# Side-chain replacements in a nanobody against a Bradyrhizobium DUF2285 domain-containing protein

Target sequence: MNRPPVDPDVADAAPNESAMTTYDEQHVVTYIRLLQAEGEGADWREVARIVLHIDPEREPERARTAYQSHLARAKWVTEQGRLLRGAGSK

Starting nanobody (VHH): QVQLQESGGGLVQPGGSLRLSCAASGFTGIDLLMSWVRQAPGEGREWVSTILAFNGRTYYADSVEGRFTIARDNVKNTLYLLMDSLKSDDTAVYYCARAVLRSLLDLVEYWGQGTQVTVSS

Backbone model:
Amino acid sequence: MNRPPVDPDVADAAPNESAMTTYDEQHVVTYIRLLQAEGEGADWREVARIVLHIDPEREPERARTAYQSHLARAKWVTEQGRLLRGAGSK
Amino acid sequence: QVQLQESGGGLVQPGGSLRLSCAASGFTGIDLLMSWVRQAPGEGREWVSTILAFNGRTYYADSVEGRFTIARDNVKNTLYLLMDSLKSDDTAVYYCARAVLRSLLDLVEYWGQGTQVTVSS
């Protein structure tokens, strides 16, 4: 197995599936960072640049889509308890 | 001051066991990942194991899966690597590392100084 990524690149849009995906498992840290940033009131443009690696000045629509979809996915995953209940037992 | 200090290394016979410890102090912020990485003489660093801080999920490199166990003691703020069935290929300096979210967008990875594990032939 490869090392779980700490700061992976992201897709232009997060999954919109009814179940956890491999992408979601690889972006657990990304999702937590997005939720923390939202809770602290961070500027979404700065979040897109730093957490999602998309420059909002050069690619504003790509940055907005990535931010909105990944934040929504992060909330869905945590609301269903999938990230928080995924303790090391699997 | 942020400090990670490994201990528990030493000389052991093939088939033997060791427990490595990594004590942490001076940390503020949110722990994200805690890992063990090793480096054999003349080689690059090789990832060994990771545990996610928020839910405890564990991951292992194929070369150690089934033989090594990563564990965390939150009370002592200490990370462990339990190594069983040691082989000569496991000879290396073992480092612990932590990925920490210090502030909203500031992700930092801290490293210890390493502890030597030698599996005698």
């Amino acid at each position: 197995m490869n090392r779980p990524p700490v700061d992976p690149d992201v897709a232009d849009a997060a999954p919109n599936e009814s179940a956890m995906t491999t992408y979601d498992e690889q972006h657990v840290v990304t999702y937590i960072r997005l939720l923390q940033a939202e809770g602290e009131g961070a500027d979404w443009r700065e979040v897109a640049r730093i957490v999602l690696h998309i420059d909002p000045e050069r690619e504003p629509e790509r940055a907005r889509t990535a931010y909105q979809s990944h934040l929504a996915r992060a909330k869905w995953v945590t609301e269903q308890g999938r990230l928080l209940r995924g303790a090391g037992s699997k | 001051q942020v400090q990670l200090q490994e201990s528990g290394g030493g000389l052991v016979q093939p088939g033997g066991s060791l427990r490595l410890s990594c004590a942490a102090s001076g940390f503020t912020g949110i722990d994200l990942l805690m890992s063990w990485v090793r480096q054999a003489p003349g080689e690059g660093r090789e990832w060994v194991s990771t545990i996610l801080a928020f839910n405890g999920r564990t991951y292992y490199a194929d070369s150690v899966e089934g033989r090594f166990t990563i564990a965390r003691d939150n009370v002592k703020n200490t990370l462990y690597l339990l190594m069983d069935s040691l082989k000569s290929d496991d000879t290396a300096v073992y480092y612990c590392a932590r990925a920490v979210l210090r502030s909203l967008l500031d992700l930092v990875e801290y490293w210890g100084q390493g502890t030597q594990v030698t599996v005698s032939s």

The site on this DUF2285 protein combined an N-terminal loop, Met1 to Val6, with a helical surface that included Glu25, Val28, Val29, Arg33, Gln36 and Ile50. The nanobody's framework lay against the loop, while its CDRs reached across both parts. Residues are numbered sequentially along each chain, with no antibody numbering scheme. All structures and binding effects here were computed, not measured.

## 1. Leu105Gly

Leu105, in the binder's CDR3, rested against target Glu46 and Ile50 and was replaced with glycine. The predicted verdict was destabilizing for binding.

The variant had no reliable pose. Glycine probably gave up useful nonpolar contact and made the loop more flexible. The starting design was kept.

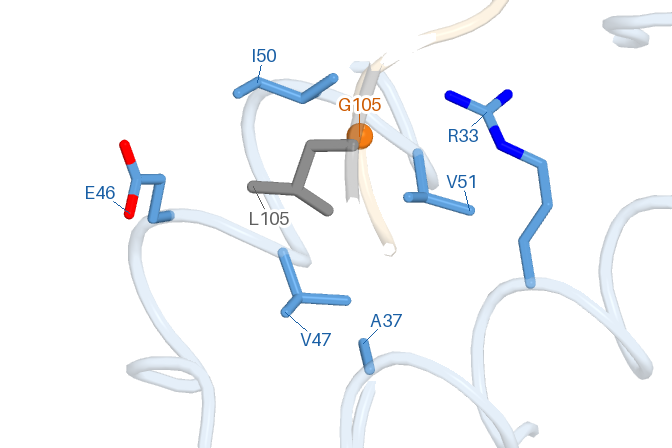
Leu105Gly laid onto the earlier pose, with the old side chain gray, the new residue orange and target residues, including Glu46 and Ile50, blue. Only one of the repeated predictions is pictured each time, with dashes for its possible hydrogen bonds; the text goes by what most predictions agree on, which may be fewer bonds.

## 2. Glu109Arg

Glu109 in CDR3, which formed a salt bridge with target Arg3, became arginine. In this variant, the modelled interaction with the target was weakened.

No dependable structure emerged, but the charge reversal would have put a positive side chain beside Arg3, making repulsion a likely cause. Glu109 stayed.

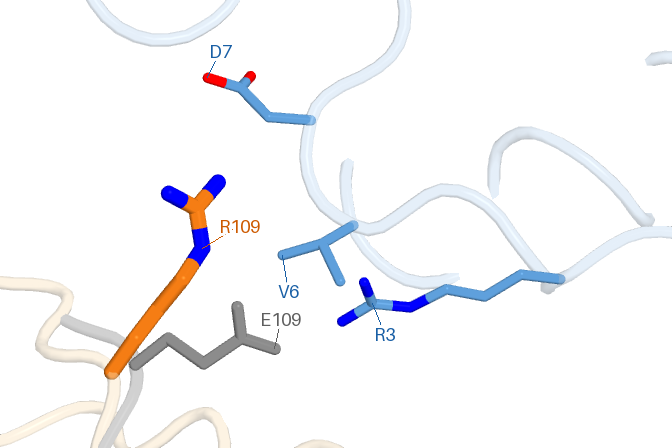
Glu109Arg overlaid on the earlier pose, with target Arg3, Val6 and Asp7.

## 3. Leu33Tyr and Leu52Gly

Leu33 in CDR1 touched target Val6 and Val29, and Leu52 in CDR2 touched target Val28. They became tyrosine and glycine, respectively. The prediction for the pair was impaired binding.

The binder could not be placed with confidence. Tyrosine may have crowded the valines, or glycine may have left a gap, and this variant could not separate the two effects. Neither replacement was kept.

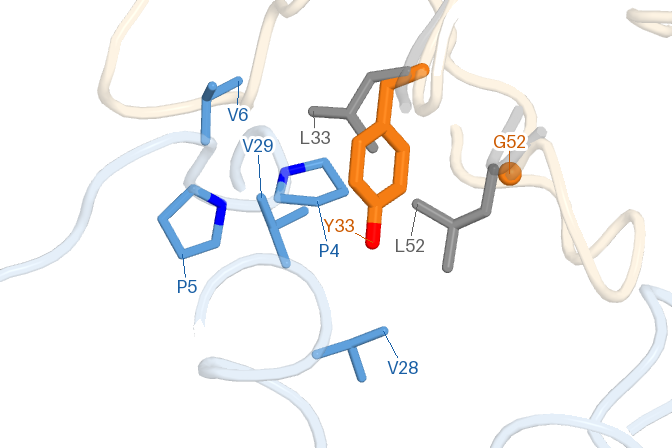
Leu33Tyr and Leu52Gly on the earlier pose, near target Val6, Val28 and Val29.

## 4. Asn55Ile and Leu104Phe

Asn55 in CDR2 hydrogen-bonded to the backbone of target Leu83, while Leu104 in CDR3 lay against target Ala37 and Ala42. Changing them to isoleucine and phenylalanine raised predicted affinity greatly.

Ile55 traded the hydrogen bond for contact with target Val28. Phe104 nestled among target Gln36, Ala37, Ala42 and Val47, with backbone hydrogen bonds to Arg33 and Glu40. Elsewhere, binder Leu32 reached target Val29 and binder Leu101 reached target Ile32, while binder Ile30 left Gln36.

Both replacements plausibly buried more nonpolar surface, though this comparison could not apportion the credit. Both went forward in the best design so far.

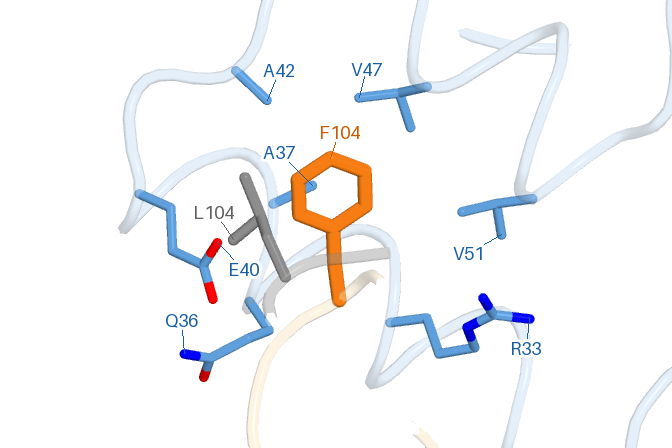
Leu104Phe among target Arg33, Gln36, Ala37, Glu40, Ala42 and Val47.

## 5. Leu105Gly

Binder Leu105, now touching only target Ile50, was again replaced with glycine. Here the replacement lowered predicted binding sharply.

Once more the pose was uncertain. Losses in both backgrounds suggested that leucine's cover over Ile50, or its restraint on the CDR3 backbone, mattered. Leu105 was retained.

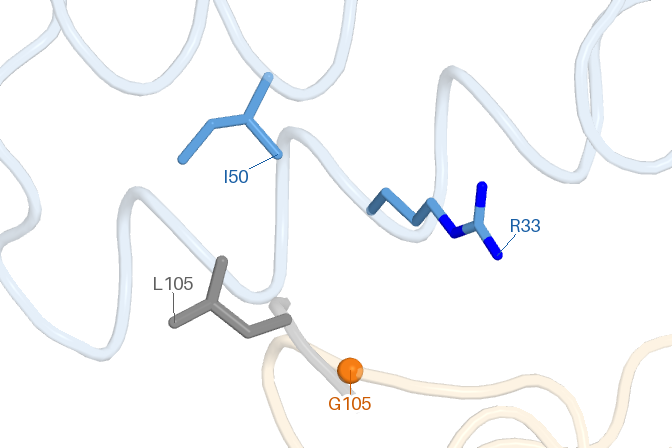
Leu105Gly beside target Arg33 and Ile50.

## 6. Leu52Asn

Leu52 in CDR2, still against target Val28, became asparagine. Taken on its own, the replacement appeared to favor binding in the predictions.

Asn52 also touched Val28, so the contacts did not explain the gain. A polar side chain of similar size may have suited a spot near the charged target Glu25. This variant became the best design so far.

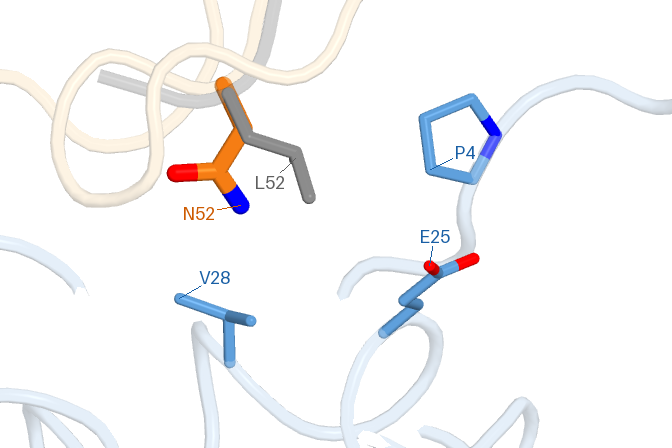
Leu52Asn with target Pro4, Glu25 and Val28.

## 7. Ser103Asn

Ser103 in CDR3 only grazed target Gln36 and Glu40 before it was replaced with asparagine. The computed verdict was strongly destabilizing for binding.

No trustworthy pose was obtained, and serine's faint contacts did not account for so large a loss. Perhaps there was little room for a bigger side chain, or serine helped shape the loop next to binder Phe104. Ser103 stayed.

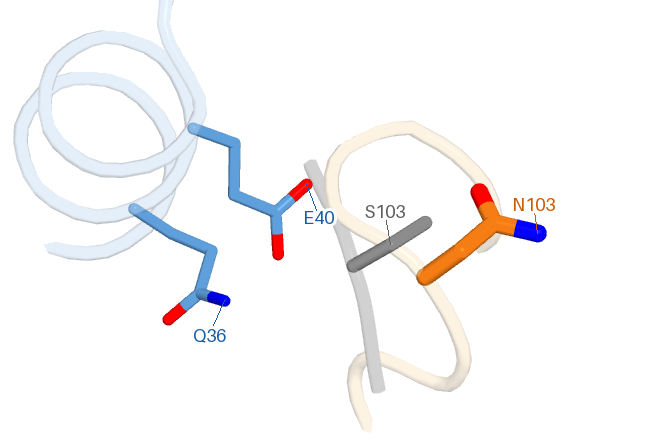
Ser103Asn near target Gln36 and Glu40.

## 8. Tyr59Lys

Tyr59 in CDR2 lay against target Met1 and Pro4. In the Tyr59Lys variant, the predicted interaction with the target was weakened.

Lys59 kept contact with Met1 and formed a salt bridge with target Glu25, but lost Pro4. Binder Leu107 gained contact with target Val29 and Arg33, while binder Ile55 came away from Val28. Aromatic rings stack well on proline, and the new charge pair probably added too little to compensate, since binder Arg57 already paired with Glu25. Tyrosine was kept.

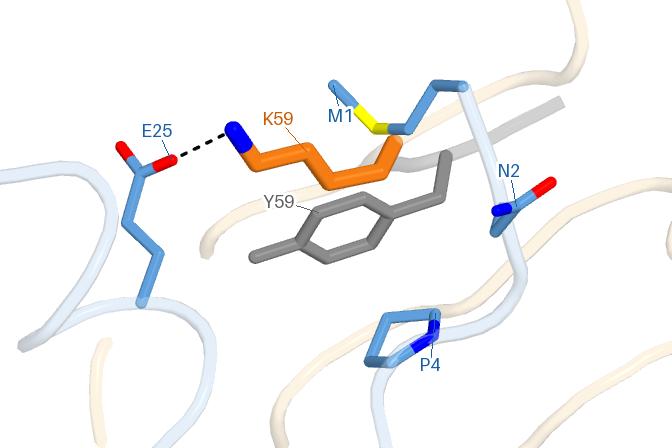
Tyr59Lys with target Met1, Asn2, Pro4 and Glu25.

## 9. Arg102Ala and Leu105Asp

In CDR3, Arg102 had no consistent target contact and Leu105 leaned on target Ile50. They became alanine and aspartate, respectively. The prediction was severely impaired binding.

The complex had no well-defined arrangement. A carboxylate facing Ile50 was the obvious suspect, consistent with the glycine variants at that position, but a cost from removing Arg102 could not be excluded. Both replacements were dropped.

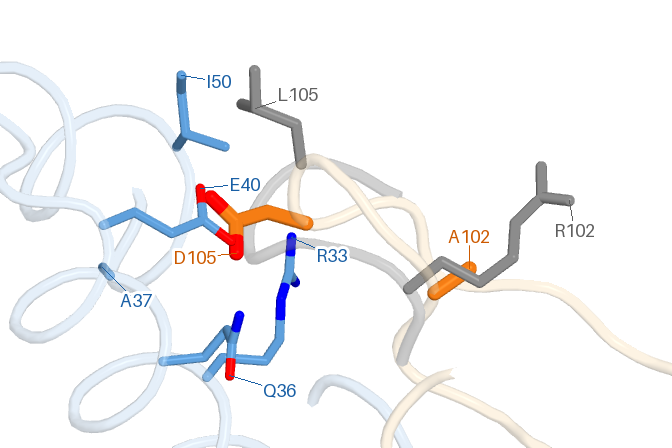
Arg102Ala and Leu105Asp on the earlier pose, with target Arg33, Gln36, Glu40 and Ile50.

## 10. Phe104Leu

Binder Phe104, seated among target Gln36, Ala37, Ala42 and Val47, was returned to leucine. That lowered predicted affinity by a wide margin.

Leu104 kept the backbone hydrogen bond to target Arg33 but lost the one to Glu40, along with the ring's packing. The binder shifted: its Ile30 met target Gln36, and its Leu33 and Ala99 met Val6, while its Asn52 and Leu101 left Val28 and Ile32, respectively.

This reversal isolated position 104 and suggested that the ring anchored the pose by filling space that leucine could not. Phe104 remained.

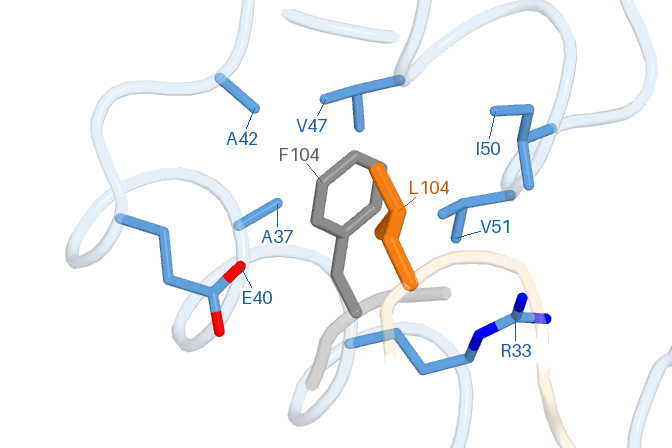
Phe104Leu with target Arg33, Ala37, Glu40, Ala42 and Val47.

## 11. Phe104Ser

The same CDR3 phenylalanine, with its contacts around target Ala37 and Val47, was replaced with serine. Here the change lowered computed binding steeply.

No convincing pose remained. Small, polar serine presumably covered the nonpolar patch poorly, which fitted the need for bulk suggested by leucine. Phenylalanine was kept.

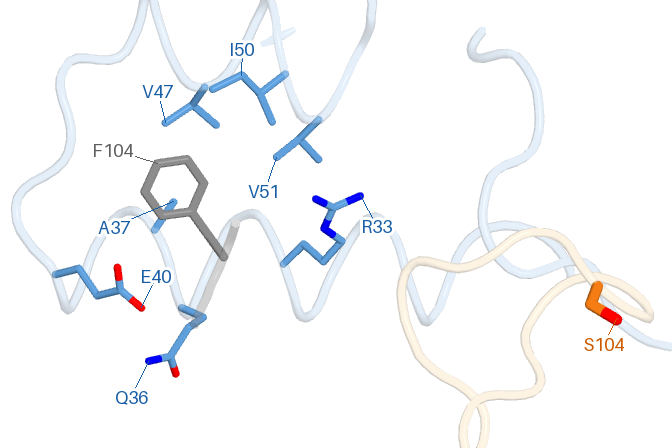
Phe104Ser overlaid on the earlier pose, near target Gln36, Ala37 and Val47.

## 12. Leu101Asp

Leu101 in CDR3 lay along target Ile32, Arg33 and Gln36 and became aspartate. Taken on its own, this appeared to disfavor predicted binding heavily.

The binder's placement was unresolved. Leucine had probably been covering Ile32 and the aliphatic stems of Arg33 and Gln36. Burying a charge there would be costly, even with an arginine nearby. Leu101 stayed.

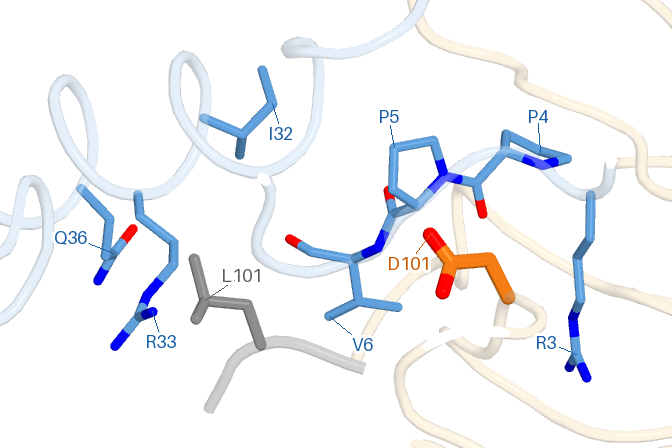
Leu101Asp on the earlier pose, with target residues including Ile32, Arg33 and Gln36.

## 13. Ser35Met

Ser35 in CDR1, in marginal contact with target Arg3, became methionine. The predicted verdict was roughly neutral for binding.

Met35 likewise only brushed Arg3, and binder Glu109 lost its salt bridge to that residue. The bridge may therefore have been worth little, which would point to repulsion as the larger problem in Glu109Arg. Methionine was not carried forward.

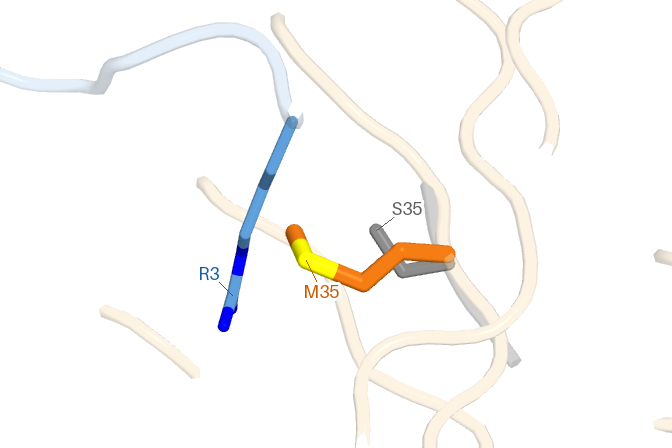
Ser35Met beside target Arg3.

## 14. Arg57Lys

Arg57 in CDR2 lay against target Glu25 and formed a salt bridge with it. In the Arg57Lys variant, the modelled interaction was essentially preserved.

Lysine reproduced both the packing and the salt bridge, suggesting that either long, positive side chain could serve. With no clear gain, arginine stayed.

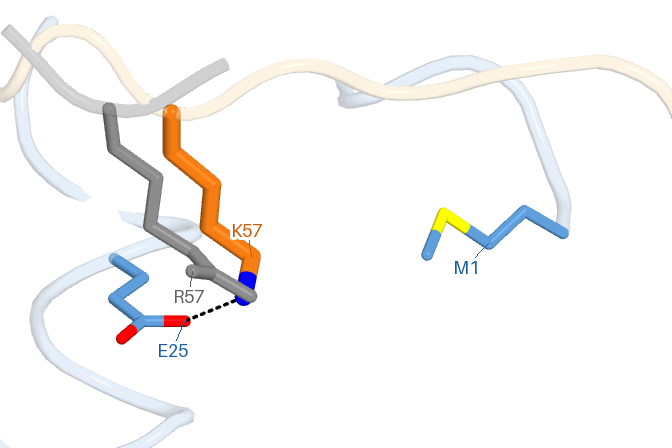
Arg57Lys with target Met1 and Glu25.

## 15. Leu33Trp

Leu33 in CDR1, at this stage touching target Val29, was replaced with tryptophan. The calculation gave greatly impaired binding.

There was no reliable pose to inspect. The indole was probably too large for the space between the target's N-terminal loop and Val29, a reading also compatible with the earlier tyrosine-containing pair. Leucine was retained.

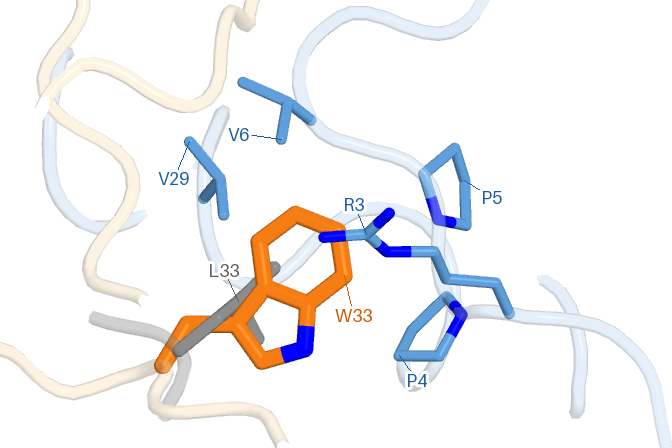
Leu33Trp laid onto the earlier pose, near target Pro4, Val6 and Val29.

## 16. Ala99His

Ala99 in CDR3 made no lasting target contact in the best design so far and was replaced with histidine. Here the replacement raised predicted binding.

His99 reached target Val6. Binder Leu33 regained contact with Val6 as binder Leu107 lost it, and Phe104 extended to target Glu46. The ring likely spanned a gap that alanine left open, although the neighboring adjustments may have contributed. His99 was kept.

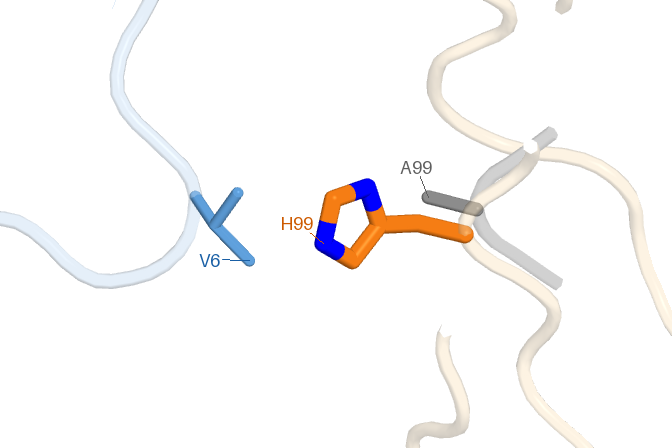
Ala99His beside target Val6.

## The best design and what this target wants

The best design overall carried Leu52Asn, Asn55Ile, Ala99His and Leu104Phe. It had a confidently modelled interface and was predicted to bind far better than the start.

Final sequence: QVQLQESGGGLVQPGGSLRLSCAASGFTGIDLLMSWVRQAPGEGREWVSTINAFIGRTYYADSVEGRFTIARDNVKNTLYLLMDSLKSDDTAVYYCARHVLRSFLDLVEYWGQGTQVTVSS

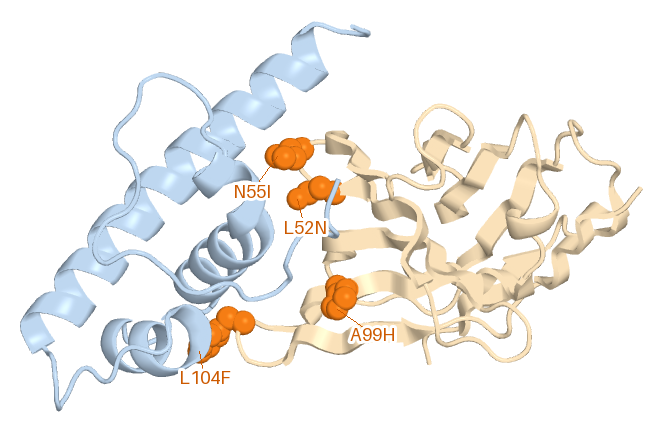
The whole final complex, with the target pale blue, the binder pale orange and side chains that differ from the start as orange spheres.

The predictions favored a hydrophobic CDR3 against the target's helices: phenylalanine at binder position 104 over Ala37, Ala42 and Val47, leucine at 101 along Ile32 and Arg33, and leucine at 105 on Ile50. Against the N-terminal loop, they favored rings, with binder His99 on Val6 and binder Tyr59 on Met1 and Pro4. Framework Trp47 also lay along that loop but was never varied.

Around target Glu25 and Val28, the predictions preferred asparagine to leucine at binder position 52 and accepted arginine or lysine at 57. Binder Ile55 touched Val28, though its own contribution was never isolated.

The changes to avoid, by these predictions, were smaller side chains at binder positions 104 and 105, aspartate at 101 and probably at 105, extra bulk at 33 or 103, and a positive charge at 59 or 109.